Tuning a minibinder against an MmcQ/YjbR family protein

The target was an MmcQ/YjbR family DNA-binding protein from Polyangiaceae, possibly a single domain of it: MQGPGGILERFRAICMSLPEATEVLAWGHPTFRVKDKIFAGIGGKNGVWSFGVKTTLEMQAGLVATDPRFTIAKYVGKHGWVDVRIDEQKDGPVDWNEVRALVVGSYKMIAPKALASRVED

The starting design was a helical minibinder of 67 residues: SLEEFISEAVDLFRRTGSLELFEEAIERYLDENPDEDDEEFEDILFFLSFFGDEESLREFADWWLSQ

Modelled complex:
Amino acid sequence: MQGPGGILERFRAICMSLPEATEVLAWGHPTFRVKDKIFAGIGGKNGVWSFGVKTTLEMQAGLVATDPRFTIAKYVGKHGWVDVRIDEQKDGPVDWNEVRALVVGSYKMIAPKALASRVED
Amino acid sequence: SLEEFISEAVDLFRRTGSLELFEEAIERYLDENPDEDDEEFEDILFFLSFFGDEESLREFADWWLSQ
Repeated sequence: MQGPGGILERFRAICMSLPEATEVLAWGHPTFRVKDKIFAGIGGKNGVWSFGVKTTLEMQAGLVATDPRFTIAKYVGKHGWVDVRIDEQKDGPVDWNEVRALVVGSYKMIAPKALASRVED
Repeated sequence: SLEEFISEAVDLFRRTGSLELFEEAIERYLDENPDEDDEEFEDILFFLSFFGDEESLREFADWWLSQ
């Protein structure tokens, strides 16, 4: 199912460009995995999109403190996960370079070193 | 057990309709089981963290009880 403006398609393309990435639906919602470990997911809620990625705890704290698009994820937030709002009406055009950087950062934290080393920033 | 806990939490949600009570039950389990690393539970937590609203939780609850 595609979201408005092709956001899901663009996000999926970024995730699926990473080595050995797979897409698995978790109760109807796209998740993206490497070696069966989730590194990203995306969904729509209340008419807006959002995606989840893992960061370091330091980066998580900094993002949430300075940017209202970022919130600490429920339950898994203690492990560095953030929820990132995508709402072009509210926030303007999506910065896809930023999205890629966040996805790649999460991927590198979760993937085996051999796979992570193949990914350029 | 983890399966028993999830069944109890789902039952609580079905009986009360309360997302808040469900979330409190999840948080209590996590506090009491800090080393829980079951792969299916991690998937459930991810779903609840990023996709969990009342409607989605109801669909999850129906699915859980049907299996």

The site was a sheet surface flanked by loops. The binder's third helix lay against it, with Phe46 on target Thr31, Ile38, Gly41 and Trp81, and Phe50 alongside. Target Tyr75 met the binder's second and third helices, while target Trp27 met the third and fourth. Every structure and binding effect here was computed, and none was measured.

The first step put valine in place of binder Ile26 and arginine in place of Leu45. The interface was predicted to be worse than that of the starting design. Both old side chains had rested on target Tyr75, and the variant could not be placed on the target with any confidence. Shortening one greasy contact and charging the other may have spoiled the ring's seat, though their effects could not be separated. Both changes were dropped.

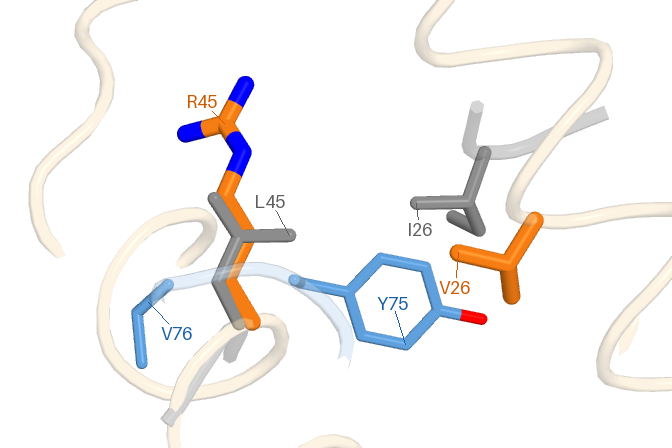
Arginine for binder Leu45 and valine for Ile26 near target Tyr75 and Val76, with old side chains gray, new ones orange and target residues blue. Only one of the repeated predictions is pictured each time, with dashes for its possible hydrogen bonds; the description keeps to bonds found in a majority of the models.

Next came methionine in place of binder Phe50 and tyrosine in place of Asp53. With these, affinity would probably have stayed put. The phenylalanine had reached target Gly52, Ala73, Val76, Trp81, Val82 and Asp83, whereas methionine lay only against target Phe51 and Gly52. Position 53 had little contact either way, and binder Ser49 lost its hydrogen bond to the target Lys74 backbone. New packing by binder Asp43 and Phe46 may have compensated. The starting design remained the current lead.

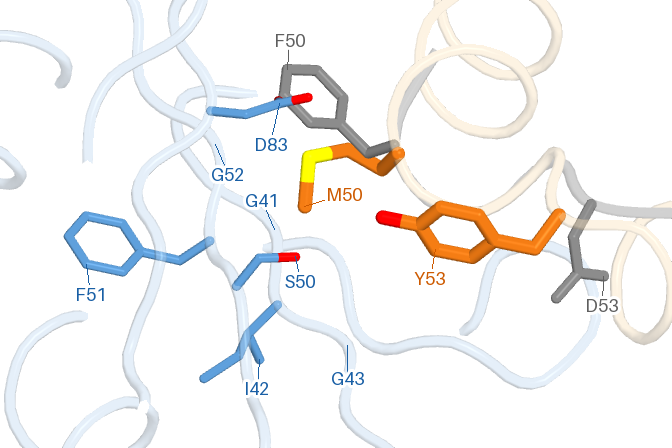
Methionine for binder Phe50 and tyrosine for Asp53, with target residues including Ser50, Phe51, Gly52 and Asp83.

With isoleucine in place of binder Glu23 and tyrosine in place of Ile26, predicted affinity went down. Glu23 had formed a salt bridge with target Lys74, and both old residues had leaned on target Tyr75. The new isoleucine only grazed that ring, and the new tyrosine found no lasting contact. Losing a charge pair and hydrophobic cover together plausibly explained the drop, and neither change was kept.

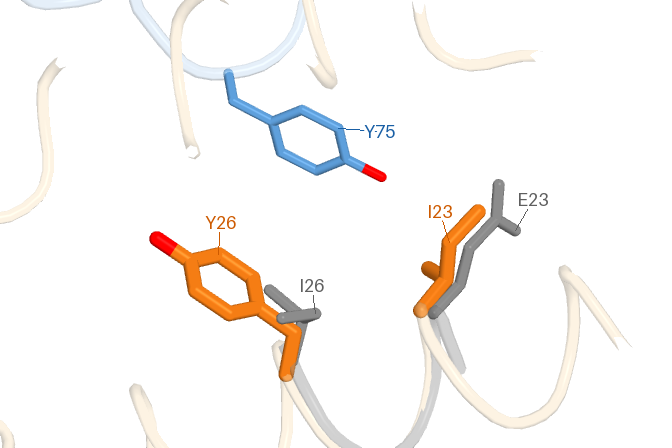
Isoleucine for binder Glu23 and tyrosine for Ile26 beside target Tyr75, with the old binder overlaid on the new pose.

The fourth step used glycine in place of binder Ser49 and methionine in place of Glu59. The complex was predicted to hold together more tightly than the current lead's. Glycine gave up the serine's hydrogen bond to the target Lys74 backbone. Methionine, on the fourth helix, settled against target Trp27, where glutamate had made no stable contact; a flexible nonpolar chain is a natural partner for an indole ring. Elsewhere, binder Asp38 gained a salt bridge to target Lys78 and a hydrogen bond to His79, while a few packing contacts lapsed. Neither change could be credited alone, and both were carried forward.

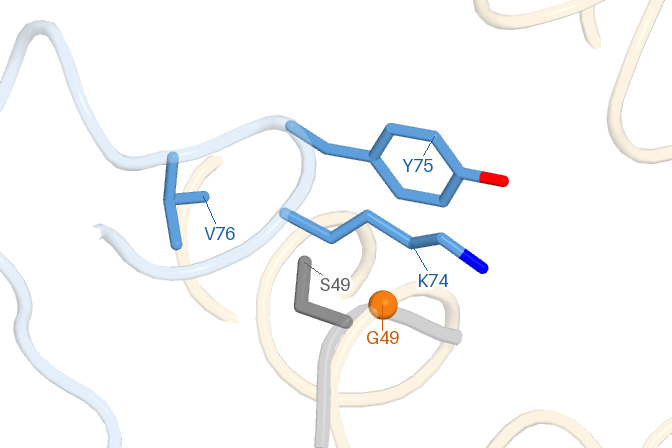
Glycine for binder Ser49, next to target Lys74, Tyr75 and Val76.

With methionine in place of binder Phe47, modelled engagement of the target intensified. The ring, on the third helix, had touched target Ala26 and Trp27. Methionine kept both and also reached target Ile38, while binder Asp43 gained a hydrogen bond to that residue's backbone. A slimmer, bendable side chain seemed to fit this spot better, even though binder Trp63 came away from target Trp27. This variant became the current lead.

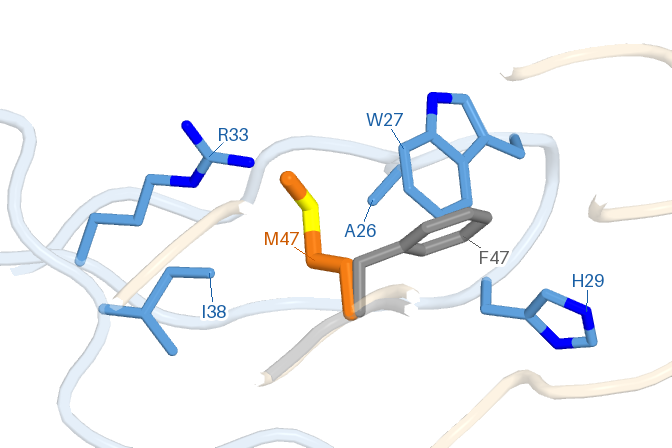
Methionine for binder Phe47 among target Ala26, Trp27, His29, Arg33 and Ile38.

Asparagine then went in place of binder Gly52, in the loop after the third helix. The predicted interface was better than that of the current lead. The glycine had made no regular contact and the asparagine merely brushed target Lys74, so the contacts did not explain the gain. The change was kept.

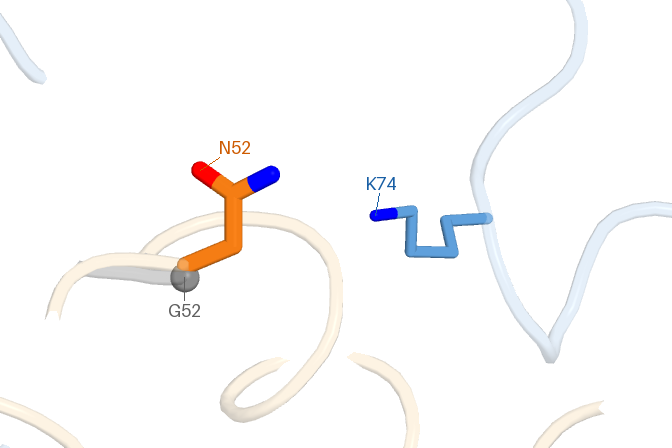
Asparagine for binder Gly52, near target Lys74.

With tyrosine in place of binder Phe51, in the same loop, affinity was expected to stay where it was. Phenylalanine had sat on target His29 and Thr31. Tyrosine sat on His29 and Ile42 and made hydrogen bonds to the backbones of target Pro30 and Ile42. A buried hydroxyl has to give up its water, which may have cancelled the benefit of those bonds. The change was not adopted at this step.

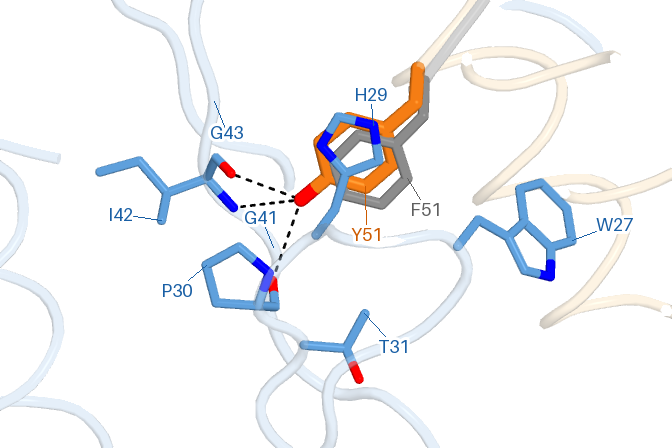
Tyrosine for binder Phe51, with target residues including His29, Pro30, Thr31 and Ile42.

The eighth step paired isoleucine in place of binder Leu48 with tyrosine in place of Phe51. Predicted affinity stayed about the same. Isoleucine touched target Trp27 and Tyr75 just as leucine had, and the tyrosine repeated its backbone hydrogen bonds. Either aliphatic isomer appeared able to fill the space between those two target rings. The current lead stood.

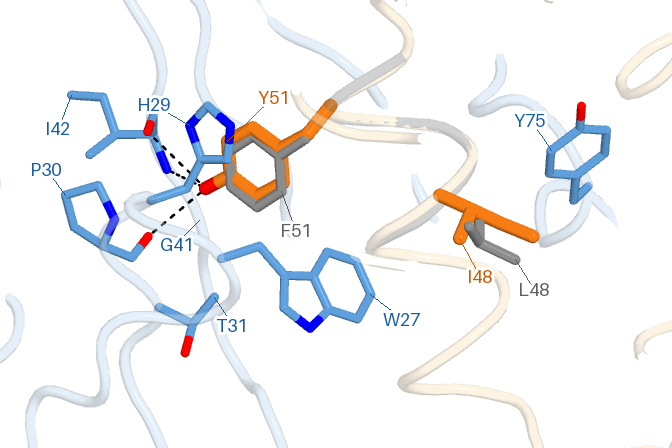
Tyrosine for binder Phe51 and isoleucine for Leu48, with target residues including Trp27, His29, Pro30, Ile42 and Tyr75.

With serine in place of binder Phe46, the complex was predicted to be far less tight than the current lead's. From the third helix, the ring had covered target Ile38, Gly41, Gly52, Val76 and Trp81; serine touched only Val76. Glycines in a sheet leave a shallow hollow that a large flat side chain can fill, and a small polar one probably left it empty. Phenylalanine stayed.

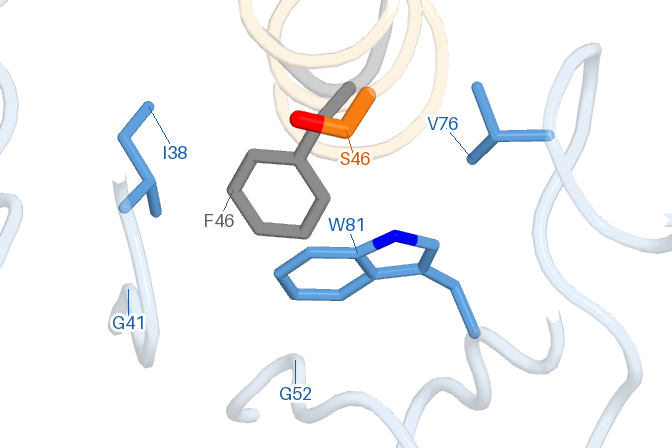
Serine for binder Phe46, facing target Ile38, Gly41, Gly52, Val76 and Trp81.

The tenth step changed the binder in four places: alanine in place of Val10, isoleucine in place of Asp38, asparagine in place of Asp43 and phenylalanine in place of Met47. Modelled engagement waned. Position 10 was away from the interface. The isoleucine still lay against target His79 but lacked the aspartate's hydrogen bond to it and salt bridge to Lys78. The asparagine kept the backbone bond to target Ile38 and added one to Asp36, while the phenylalanine traded target Ile38 for His29. This step alone could not assign the blame, and the set was discarded.

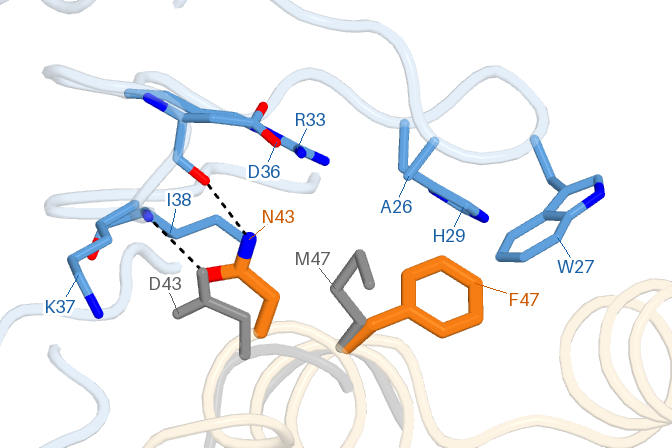
Phenylalanine for binder Met47 and asparagine for Asp43, with target residues including Trp27, His29, Asp36 and Ile38.

The next step put isoleucine in place of binder Asp38, Leu48 and Leu57, and tyrosine in place of Phe51. The interface was predicted to be better than that of the current lead. Binder Ile38, in the loop before the third helix, again exchanged polar bonds for simple packing on target His79. Positions 48 and 51 behaved as before, position 57 stayed off the target, and binder Glu27 gained a salt bridge to target Lys74. Since the changes at 48 and 51 had been neutral together, the gain presumably came from position 38, position 57 or the combination. All four were carried forward.

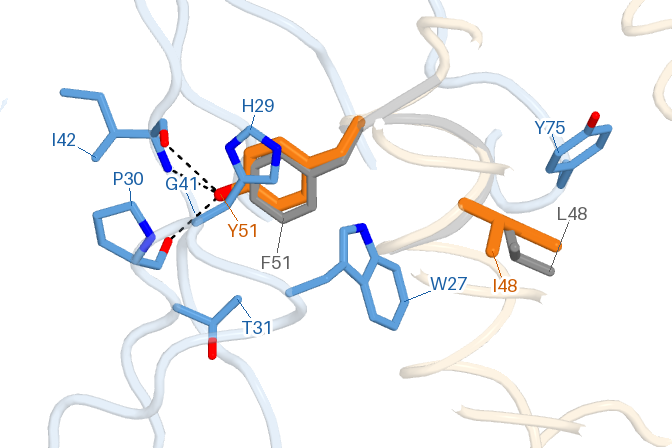
Tyrosine for binder Phe51 and isoleucine for Leu48, shown with target Trp27, His29, Pro30, Ile42, Tyr75 and neighbors.

With phenylalanine alone in place of binder Met47, affinity would probably have decreased. Methionine had been touching target Ala26, Trp27, Thr31 and Ile38. The ring kept the first two and picked up His29 but lost Thr31 and Ile38, and binder Asp43 lost its backbone hydrogen bond to target Ile38. This mirrored the fifth step and suggested that the same change had contributed to the loss in the tenth. Methionine was retained.

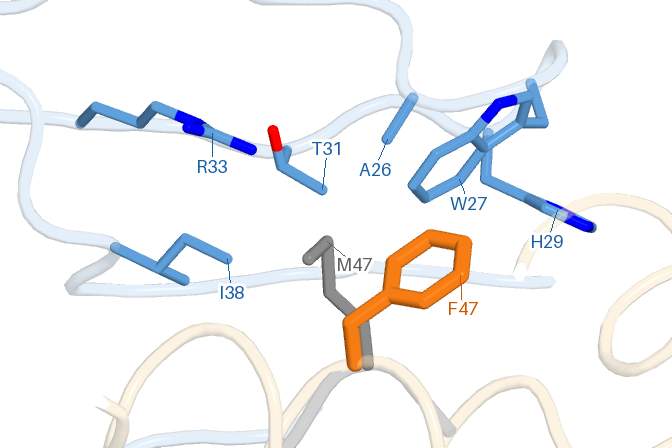
Phenylalanine for binder Met47 among target Ala26, Trp27, His29, Thr31, Arg33 and Ile38.

With serine in place of binder Glu39, predicted affinity held level. The glutamate had only skimmed target Lys37, and the serine only skimmed target His79. This loop position seemed too peripheral for its charge to matter, and the change was left out.

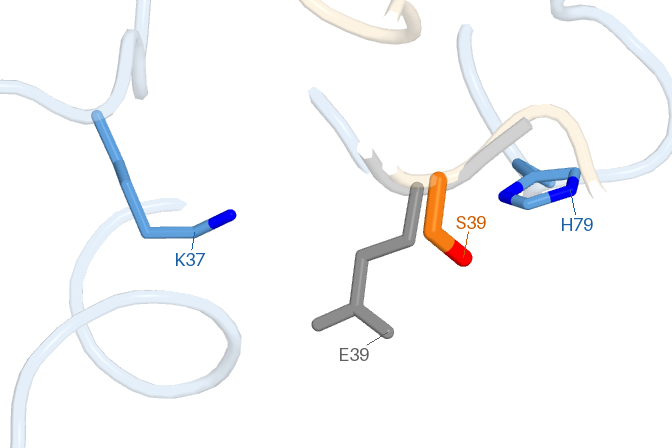
Serine for binder Glu39, with target Lys37 and His79.

Glutamate in place of binder Asp31 came together with glutamine in place of Glu54. The modelled complex was about as tight as the current lead's. These positions, on the second and fourth helices, had no sustained contact with the target before or after. Neither change was taken up.

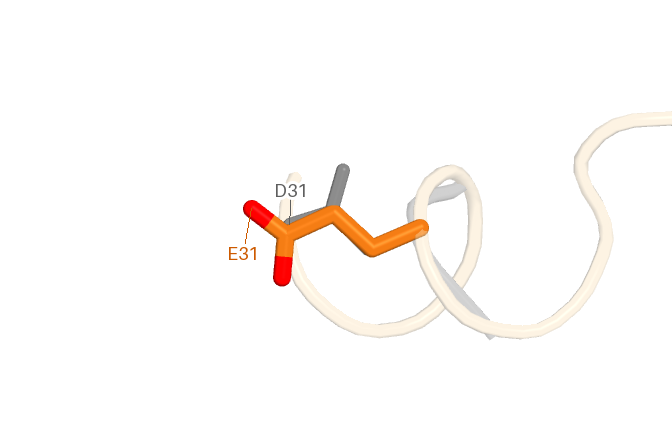
Glutamate for binder Asp31, with no target residue close enough to draw.

With arginine in place of binder Glu3, predicted engagement persisted unchanged. The charge was reversed, but on the first helix, where neither side chain engaged the target. The current lead was kept.

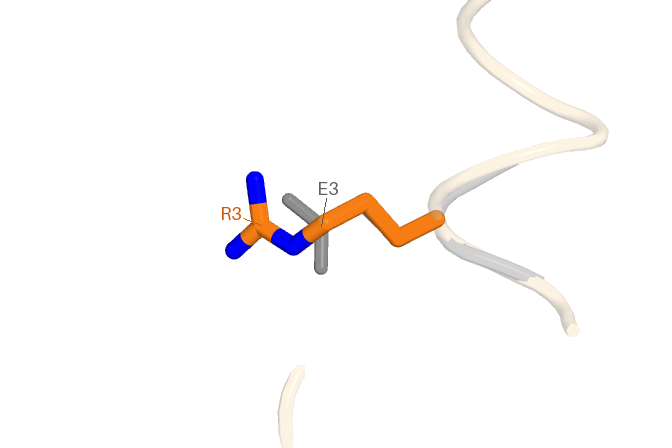
Arginine for binder Glu3, with no target residue within drawing range.

With lysine in place of binder Arg14, the predicted interface was about equal to that of the current lead. This swap conserved the positive charge at another first-helix position clear of the target, and it was not kept.

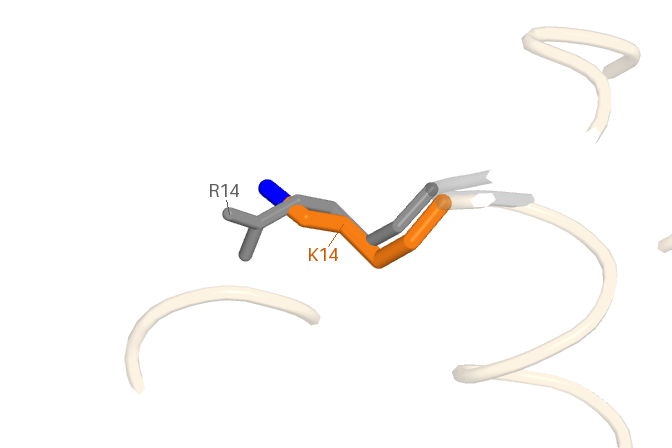
Lysine for binder Arg14, with no target residue near enough to show.

The best design overall was the one from the eleventh step: SLEEFISEAVDLFRRTGSLELFEEAIERYLDENPDEDIEEFEDILFMIGFYNDEESIRMFADWWLSQ

It differed from the start by Ile38, Met47, Ile48, Gly49, Tyr51, Asn52, Ile57 and Met59. It was predicted to bind far better than the starting design, and its interface was modelled with confidence.

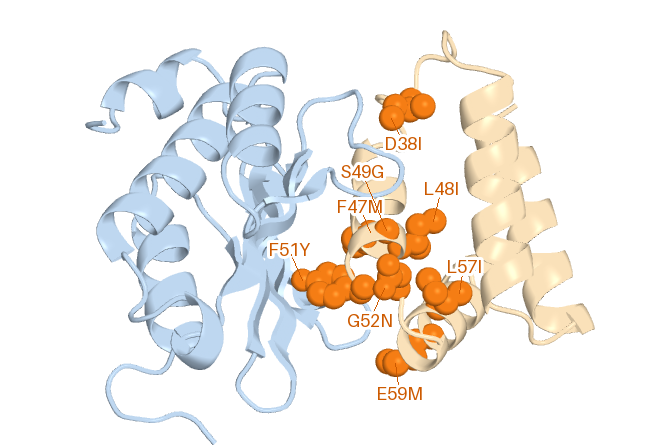
The whole final complex, with the target pale blue, the binder pale orange and the side chains that differ from the start as orange spheres.

For this target, the predictions favored a hydrophobic third helix laid across the sheet. The clearest preferences were a large ring at binder position 46, over target Gly41, Gly52 and Trp81, and a flexible methionine at 47, reaching from target Trp27 to Ile38. Binder position 50 tolerated methionine in the one pairing tried, 48 took leucine or isoleucine, and 51 took phenylalanine or tyrosine. Asparagine was favored over glycine at 52, for no evident reason.

Around that core, the favored design covered target Tyr75 with binder Ile26, Leu30, Leu45 and Ile48, and target Trp27 with Met47, Ile48, Met59 and Phe60. Acidic side chains at binder positions 23, 27 and 42 paired with target Lys74 and Lys54, and Asp43 held the target Ile38 backbone. The predictions argued against serine at binder position 46, phenylalanine at 47, and the paired changes that disturbed the surroundings of target Tyr75 and Lys74. Polar swaps away from the interface brought no predicted benefit.